# Designing a minibinder for a DUF1573 domain-containing protein from Flavobacteriales

Target sequence: MTMVSRRNLLHALAVVALASWAACDQPQVPGTQAIVIPGTAAEGGAQTVARPTLVFQDTLHAFGTISEGHVVTHRFSFRNNGPGQALIADVSTTCGCTVPKTWPRHALAPGEEGVVEVAFDSHDKSGPQDKVVSVVANTDPSVVRLHLVGEVLTSH

Starting binder: SHHPPHLSKEEEQALYEQFFAIMREELEKYKKEDPGEGGGEQAAALERALRRLRRRLRRRRRS

Predicted complex (target, then binder):
Amino acid sequence: MTMVSRRNLLHALAVVALASWAACDQPQVPGTQAIVIPGTAAEGGAQTVARPTLVFQDTLHAFGTISEGHVVTHRFSFRNNGPGQALIADVSTTCGCTVPKTWPRHALAPGEEGVVEVAFDSHDKSGPQDKVVSVVANTDPSVVRLHLVGEVLTSH
Amino acid sequence: SHHPPHLSKEEEQALYEQFFAIMREELEKYKKEDPGEGGGEQAAALERALRRLRRRLRRRRRS
Repeated sequence: MTMVSRRNLLHALAVVALASWAACDQPQVPGTQAIVIPGTAAEGGAQTVARPTLVFQDTLHAFGTISEGHVVTHRFSFRNNGPGQALIADVSTTCGCTVPKTWPRHALAPGEEGVVEVAFDSHDKSGPQDKVVSVVANTDPSVVRLHLVGEVLTSH
Repeated sequence: SHHPPHLSKEEEQALYEQFFAIMREELEKYKKEDPGEGGGEQAAALERALRRLRRRLRRRRRS
């Protein structure tokens, strides 16, 4: 029990010592001091702690002005920026007019690229549109929102 | 360069189970801290994703 208390005290003193010049009472030559990089020590440790990130080339697609009844498709390209495996659990939309056509169902390795392909059916739509597609994955953030934005003109 | 290794059945299942744990934890966070704001839409998306992921895992087990 007492040994744990000494370790906790050392961590607290190290922080105070950096804030207090008295902890190192002599100037140090910069070229002789070893630089401790915490990230290096973590690389071999807990691989499940760091959640991967999906980096999309674009998260908003402007389809411009279209006539009602046209189907707009777009391929949202992305990369798993690591450090871990990325898995897309679901791609969902708020209306039935926008459907996810294809998206990767397998786990993506760090650096692996993928595409989320979506379609917007403009039947029975008119005016300004902003259709949201939610990509849910084991990433940070867990939900990535993609947008199809444009205007639908009616023939009548 | 060489193609990346595919995951074994065991590795894939472990990834799914880890994913379930993350999503359940986040869902509880949104339900407690933000129950009527933008969190509600994120919670709904997470709940749907949980259901789909669970169905995928069951299909893989039964082939």

All structures here are predicted, and every change in binding is calculated from those models rather than measured.

## 1. Q18->E + E26->R

Q: How does the starting binder respond to Q18->E + E26->R, both in helix 1?

A: The predicted effect is negative. In the parent sequence, Q18 rests against target T48, while E26 forms a salt bridge with target R51 and a hydrogen bond with S142. The mutant has no reliable pose, but an arginine facing R51 would plausibly turn attraction into repulsion.

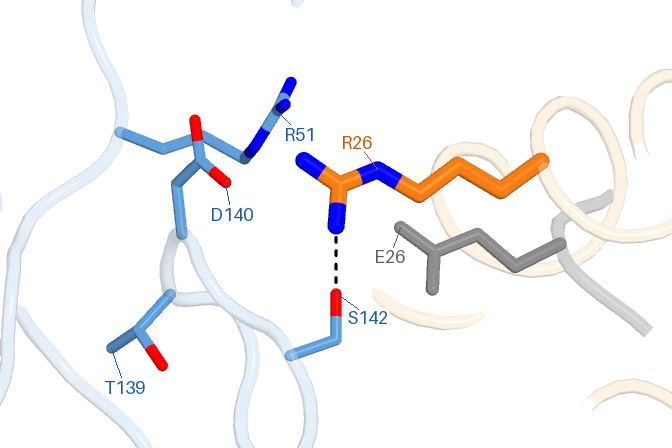
E26->R near target R51, D140 and S142, with the old side chain gray, the new one orange and target residues blue. The close-ups each come from a single predicted structure, whose polar contacts are dashed; the text follows the consensus of the predictions, so the two can differ.

## 2. Y16->K + R48->Y + R52->K

Q: What follows from Y16->K in helix 1, joined by R48->Y + R52->K in helix 2?

A: The calculation disfavors them. Binder Y16 normally packs against target L87, R48 against D90 and S92, and R52 forms a salt bridge with D90. The mutant's placement is uncertain. Lysine may cover L87 poorly, and replacing both arginines may weaken the pairing with D90.

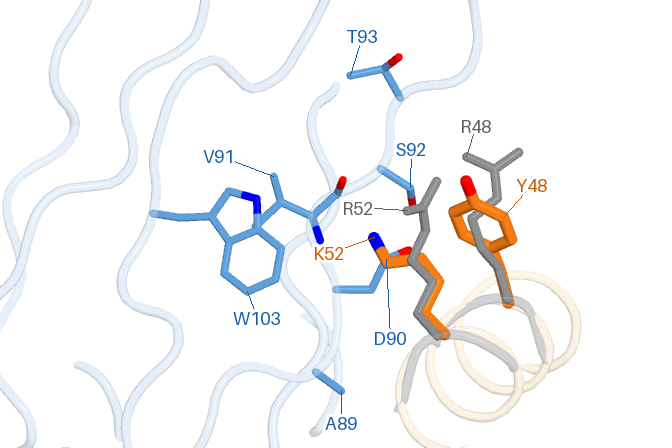
R48->Y + R52->K overlaid on the parent pose, near target D90, S92 and W103.

## 3. E11->Q + E37->P

Q: What does E11->Q + E37->P do, removing acids from helix 1 and the connecting loop?

A: The predicted effect is about neutral, so the parent sequence stays. Neither position touches the target consistently before or after, which probably explains the tolerance.

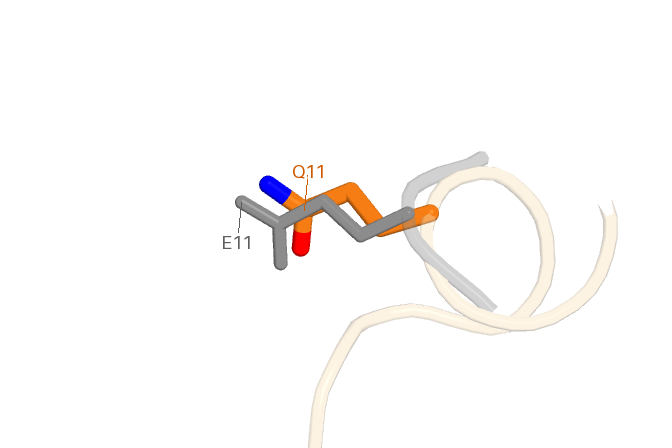
E11->Q with the old binder overlaid on the new pose, and no target residue near enough to draw.

## 4. L7->T + A45->V + A49->L

Q: How does L7->T + A45->V + A49->L fare, altering the N-terminal loop and enlarging two alanines in helix 2?

A: It is expected to hurt. Originally, binder L7 grazes target Q85 and A107, A45 grazes V136, and A49 packs against V136. No dependable pose emerges. Leucine may be too big for the space at 49, though the other swaps could also contribute.

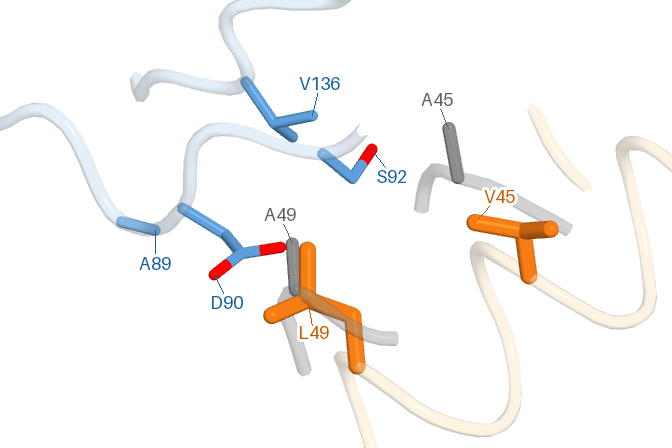
A45->V + A49->L near target A89, D90, S92 and V136.

## 5. P5->S + E11->Q

Q: What comes of P5->S in the N-terminal loop together with E11->Q in helix 1?

A: The calculation sees essentially no change, and neither swap is kept. Both binder positions lack steady target contacts in either version, so there seems little to gain or lose.

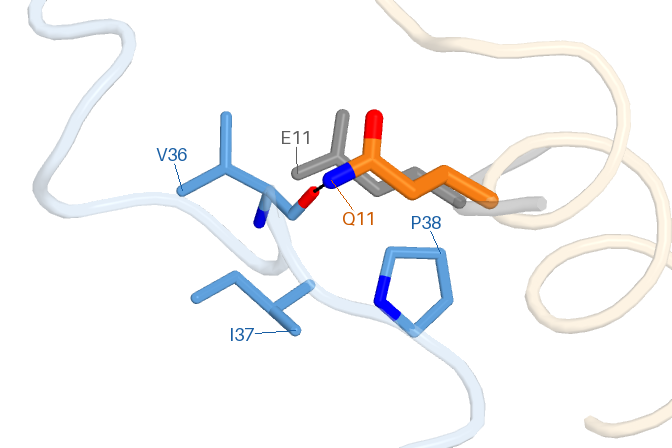
E11->Q near target V36, I37 and P38, with the old binder overlaid on the new pose.

## 6. I22->R + A45->S + L53->Q

Q: What happens when both helices become more polar through I22->R + A45->S + L53->Q?

A: This mutant is disfavored by the calculation. In the parent sequence, I22 lies against target R51, A45 brushes V136, and L53 packs on A89. The new pose is unresolved, but the swaps would plausibly remove nonpolar packing and put a positive charge beside R51.

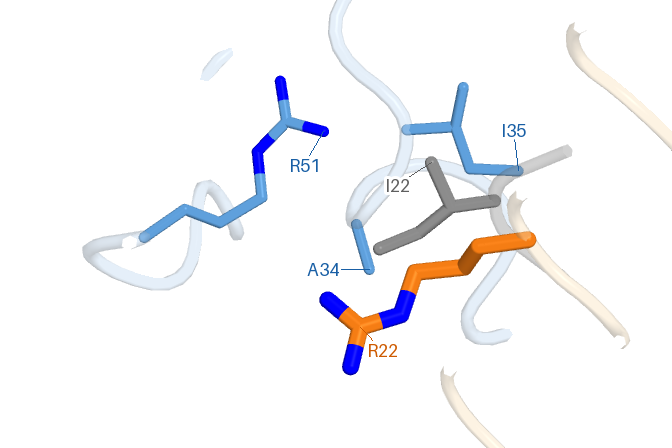
I22->R near target A34, I35 and R51.

## 7. Q18->H + F19->Q

Q: How do the neighboring helix 1 swaps Q18->H + F19->Q fare?

A: The predicted effect is roughly nil, and the parent sequence remains. Binder Q18 touches target T48, while F19 spans L87, A89, A137 and N138. Those contacts do not explain why losing the ring costs so little. Since the mutant cannot be placed with confidence, this is weak evidence that F19 is dispensable.

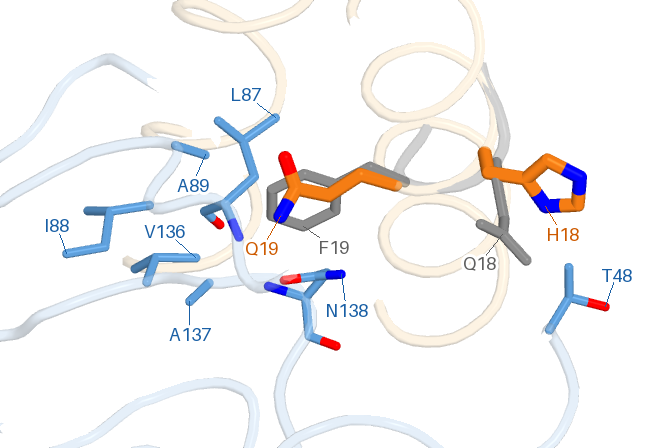
Q18->H + F19->Q overlaid on the parent pose, near target T48, L87, A89 and N138.

## 8. Q18->H + L53->E

Q: What if Q18->H is paired with L53->E in helix 2?

A: The pair is expected to hurt. Binder Q18 and L53 originally meet target T48 and A89, respectively, and the mutant's pose is uncertain. Glutamate is the likelier cause, since it brings a charge to a nonpolar contact close to the target's acidic D90.

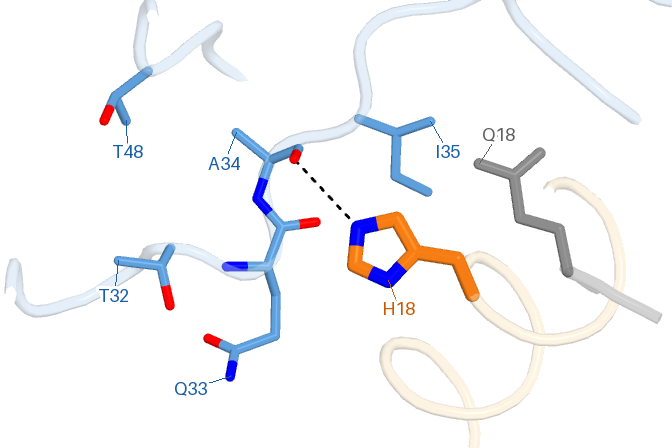
Q18->H near target Q33, A34, I35 and T48.

## 9. L7->I + E26->K + R56->E

Q: What results from L7->I + E26->K + R56->E, a conservative loop swap plus a charge reversal in each helix?

A: The predicted effect is negative. In the parent sequence, L7 skims target Q85 and A107, E26 pairs with R51 and S142, and R56 hydrogen-bonds to the backbone of A89. No trustworthy pose remains. Lysine probably repels R51, and glutamate cannot donate arginine's hydrogen bond.

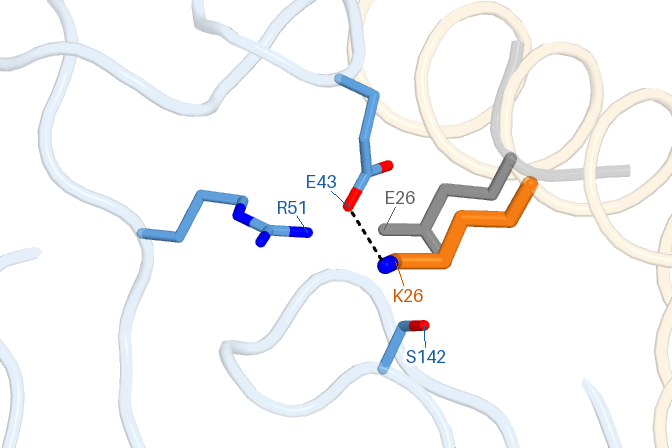
E26->K near target E43, R51 and S142.

## 10. Y16->S + R56->V

Q: How does the binder take Y16->S + R56->V, which shortens a side chain in each helix?

A: The calculation goes against it, and gives no secure pose. Serine probably cannot cover target L87 as binder Y16 does, and valine's side chain cannot replace the hydrogen bond from R56 to the target's A89 backbone.

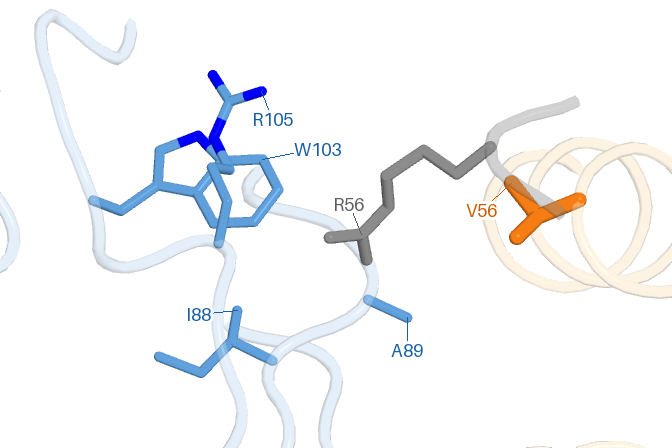
R56->V near target I88, A89, W103 and R105.

## 11. Q18->T + R48->E + A49->V

Q: What is the effect of Q18->T in helix 1 with R48->E + A49->V in helix 2?

A: The swaps are expected to hurt. Binder Q18 starts against target T48, R48 against D90 and S92, and A49 against V136. With the new pose in doubt, possible reasons include repulsion between E48 and target D90, and crowding at 49.

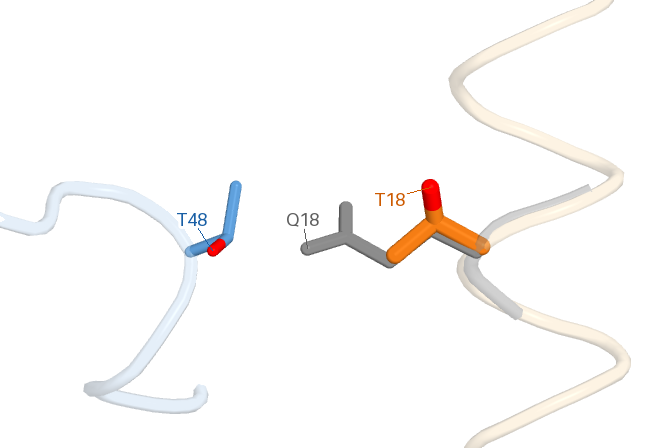
Q18->T overlaid on the parent pose, beside target T48.

## 12. F19->Y + R56->M

Q: What about F19->Y + R56->M, adding a hydroxyl in helix 1 and removing a charge in helix 2?

A: The predicted effect is negative, and the mutant has no well-defined pose. The hydroxyl may fit poorly where binder F19 meets target L87, A89, A137 and N138. Methionine also lacks the groups with which R56 bonds to the target's A89 backbone.

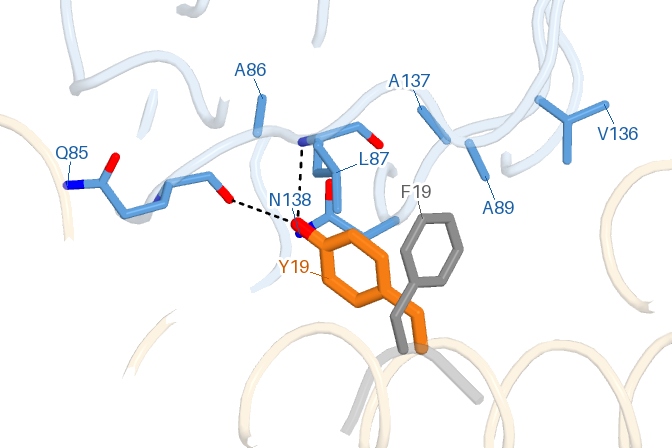
F19->Y near target L87, A89, A137 and N138.

## 13. E11->Q + A45->I

Q: What happens with E11->Q in helix 1 and A45->I in helix 2?

A: The calculation strongly favors this mutant, which becomes the parent sequence. Binder A45 only grazes target V136, whereas I45 packs against S134 on the same strand. Position 11 still has no steady contact. Because E11->Q appears in two neutral mutants, isoleucine's longer nonpolar reach is the likelier source of the gain, although it is not tested alone.

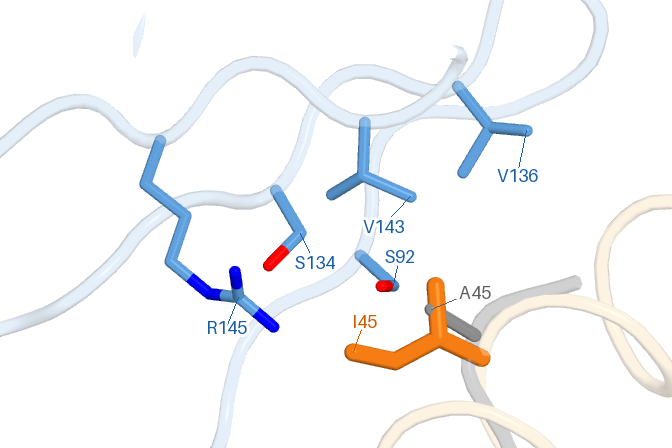
A45->I near target S92, S134, V136 and R145.

## 14. P5->S + L46->H

Q: How does the new parent sequence respond to P5->S in the N-terminal loop + L46->H in helix 2?

A: The pair is expected to hurt. Position 5 loses a faint contact with target A109. Binder L46 brushes target V136, S142 and V143, but H46 reaches only the last two. Elsewhere, binder I22 gains target N138 and R56 loses W103. P5->S seemed harmless earlier, so a polar ring near the target's valines is the more probable cause.

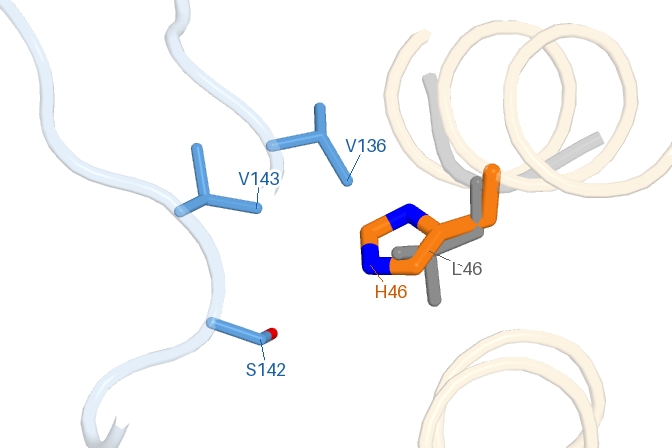
L46->H near target V136, S142 and V143.

## 15. Q18->H + L46->M + R56->W

Q: What comes of Q18->H in helix 1 with L46->M + R56->W in helix 2?

A: The predicted effect is positive, and all three swaps enter the parent sequence. Binder H18 grazes target V49, where Q18 had no steady partner by this stage, and M46 retains only a light touch on S142. W56 gives up R56's packing on target W103 and its hydrogen bonds to the backbone of I88, A89 and R105.

The pose shifts, bringing binder E26 near the like-charged target D140 and taking R48 off S92. These contacts do not explain the gain, and no single swap can be credited.

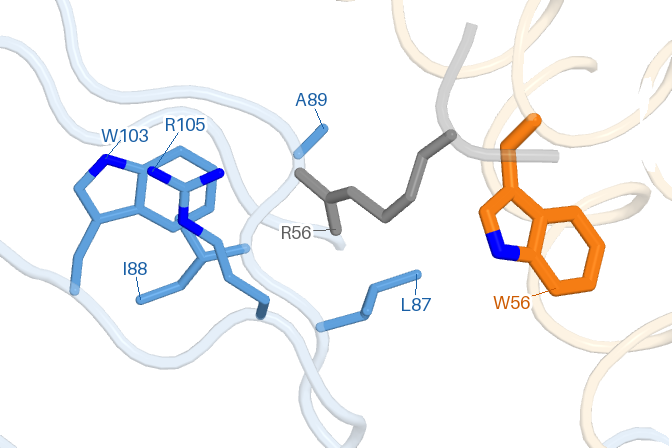
R56->W near target I88, A89, W103 and R105.

## 16. L7->F + Q42->D

Q: How does L7->F in the N-terminal loop + Q42->D in helix 2 fare?

A: It is expected to hurt badly. In the parent sequence, L7 packs against target Q85 and Q42 hydrogen-bonds to R145. The mutant cannot be positioned reliably. Aspartate's charge should suit R145, but it may be too short to reach, and phenylalanine may not fit leucine's place.

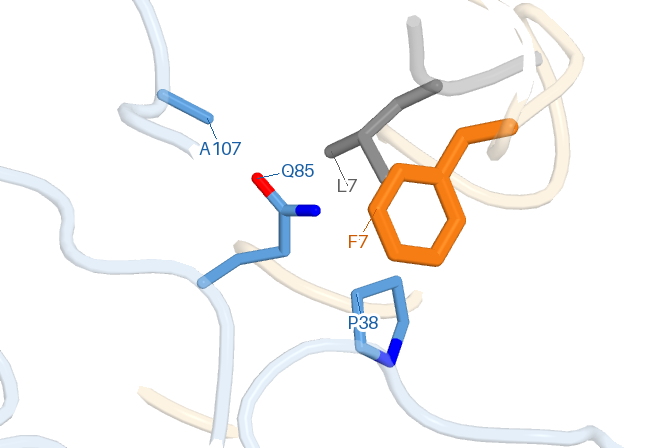
L7->F overlaid on the parent pose, near target P38, Q85 and A107.

## 17. L7->A + F19->M

Q: What follows from L7->A + F19->M, nonpolar swaps in the N-terminal loop and helix 1?

A: The calculation strongly disfavors them. Binder A7 only brushes target Q85, where leucine packed. M19 keeps the ring's partners, target L87, A89, A137 and N138, though perhaps less snugly. Binder R48 regains target S92, but I45 loses S134. Looser packing at several sites may add up to the large predicted loss.

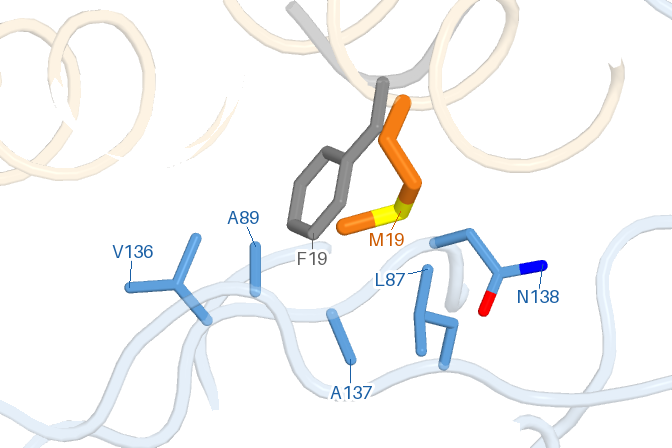
F19->M near target L87, A89, A137 and N138.

## 18. Y16->M + F19->A

Q: What if helix 1 gives up two aromatic rings through Y16->M + F19->A?

A: The predicted effect is negative. Binder A19 keeps only target N138, while M16 extends beyond tyrosine's partner L87 to I88, A89 and N138. The pose moves, and binder H6, L7 and E12 gain target H106, A107 and L87, respectively. Meanwhile, binder L15 loses L87, E26 its bond to S142, and I45 its packing on S134. Methionine seems to fill the vacated space only at a cost elsewhere.

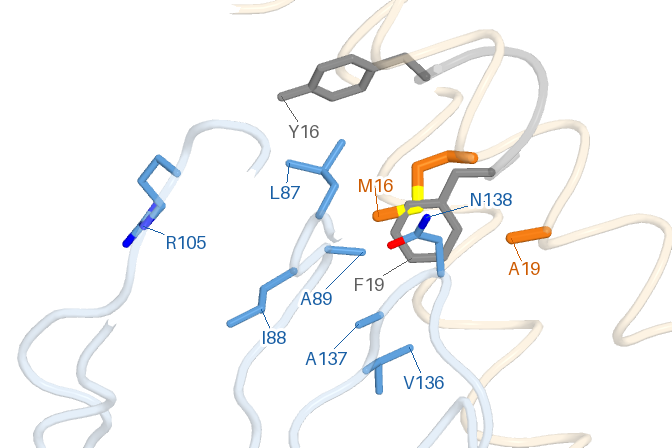
Y16->M + F19->A near target L87, I88, A89 and N138.

## 19. H2->N + W56->R

Q: What results from H2->N near the N-terminus + W56->R in helix 2?

A: The pair is expected to help, and both swaps are kept. Position 2 has no steady target contact either way. Unlike W56, R56 hydrogen-bonds to the backbone of target I88, A89 and R105 and packs on W103 and R105, despite the latter's like charge. Binder L7 and Q11 gain target I35, and L15 gains I37. Binder M23 loses target V136, and E26 moves clear of D140. The restored arginine probably drives the gain, though it is not isolated.

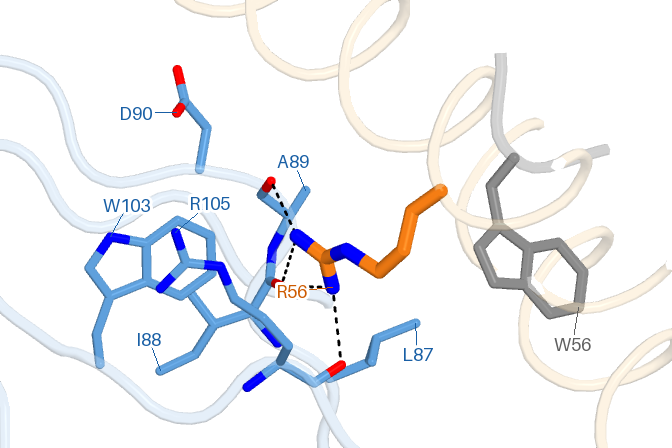
W56->R near target I88, A89, W103 and R105.

## The best design and what the target wants

Mutant 19 is the best overall, with a confidently modelled interface and far better predicted binding than the start. It carries H2->N + E11->Q + Q18->H + A45->I + L46->M.

Final sequence: SNHPPHLSKEQEQALYEHFFAIMREELEKYKKEDPGEGGGEQAAIMERALRRLRRRLRRRRRS

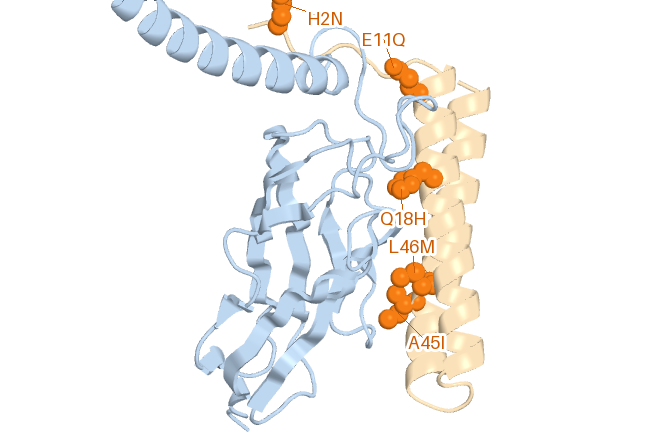
The final complex, with the target pale blue, the binder pale orange and side chains that differ from the start as orange spheres.

The predictions favor a nonpolar center, with binder L15, Y16, F19 and L53 around target L87, and F19 and L53 also covering A89. Against target V136, they favor a small residue at 49 and a nonpolar one at 46. Isoleucine at 45 accompanies the largest gain, although its S134 contact is not evident in the final model. At the edge, binder L7 packs on target I35, I37 and Q85, and H18 packs on P38 and bonds to its backbone.

Around this center, the predictions favor matched polar partners: binder E26 for target R51 and S142, Q42 for R145, and R48 and R52 for D90. Arginine at 56 suits the exposed backbone of target I88, A89 and R105, though one improved mutant does without it.

The calculations argue against positive charges at binder 22 or 26, acids at 42 or 48, polar residues at 46 or 53, enlarging A49, and replacing L7 or, less consistently, F19. Each warning is an inference from mutants carrying several swaps.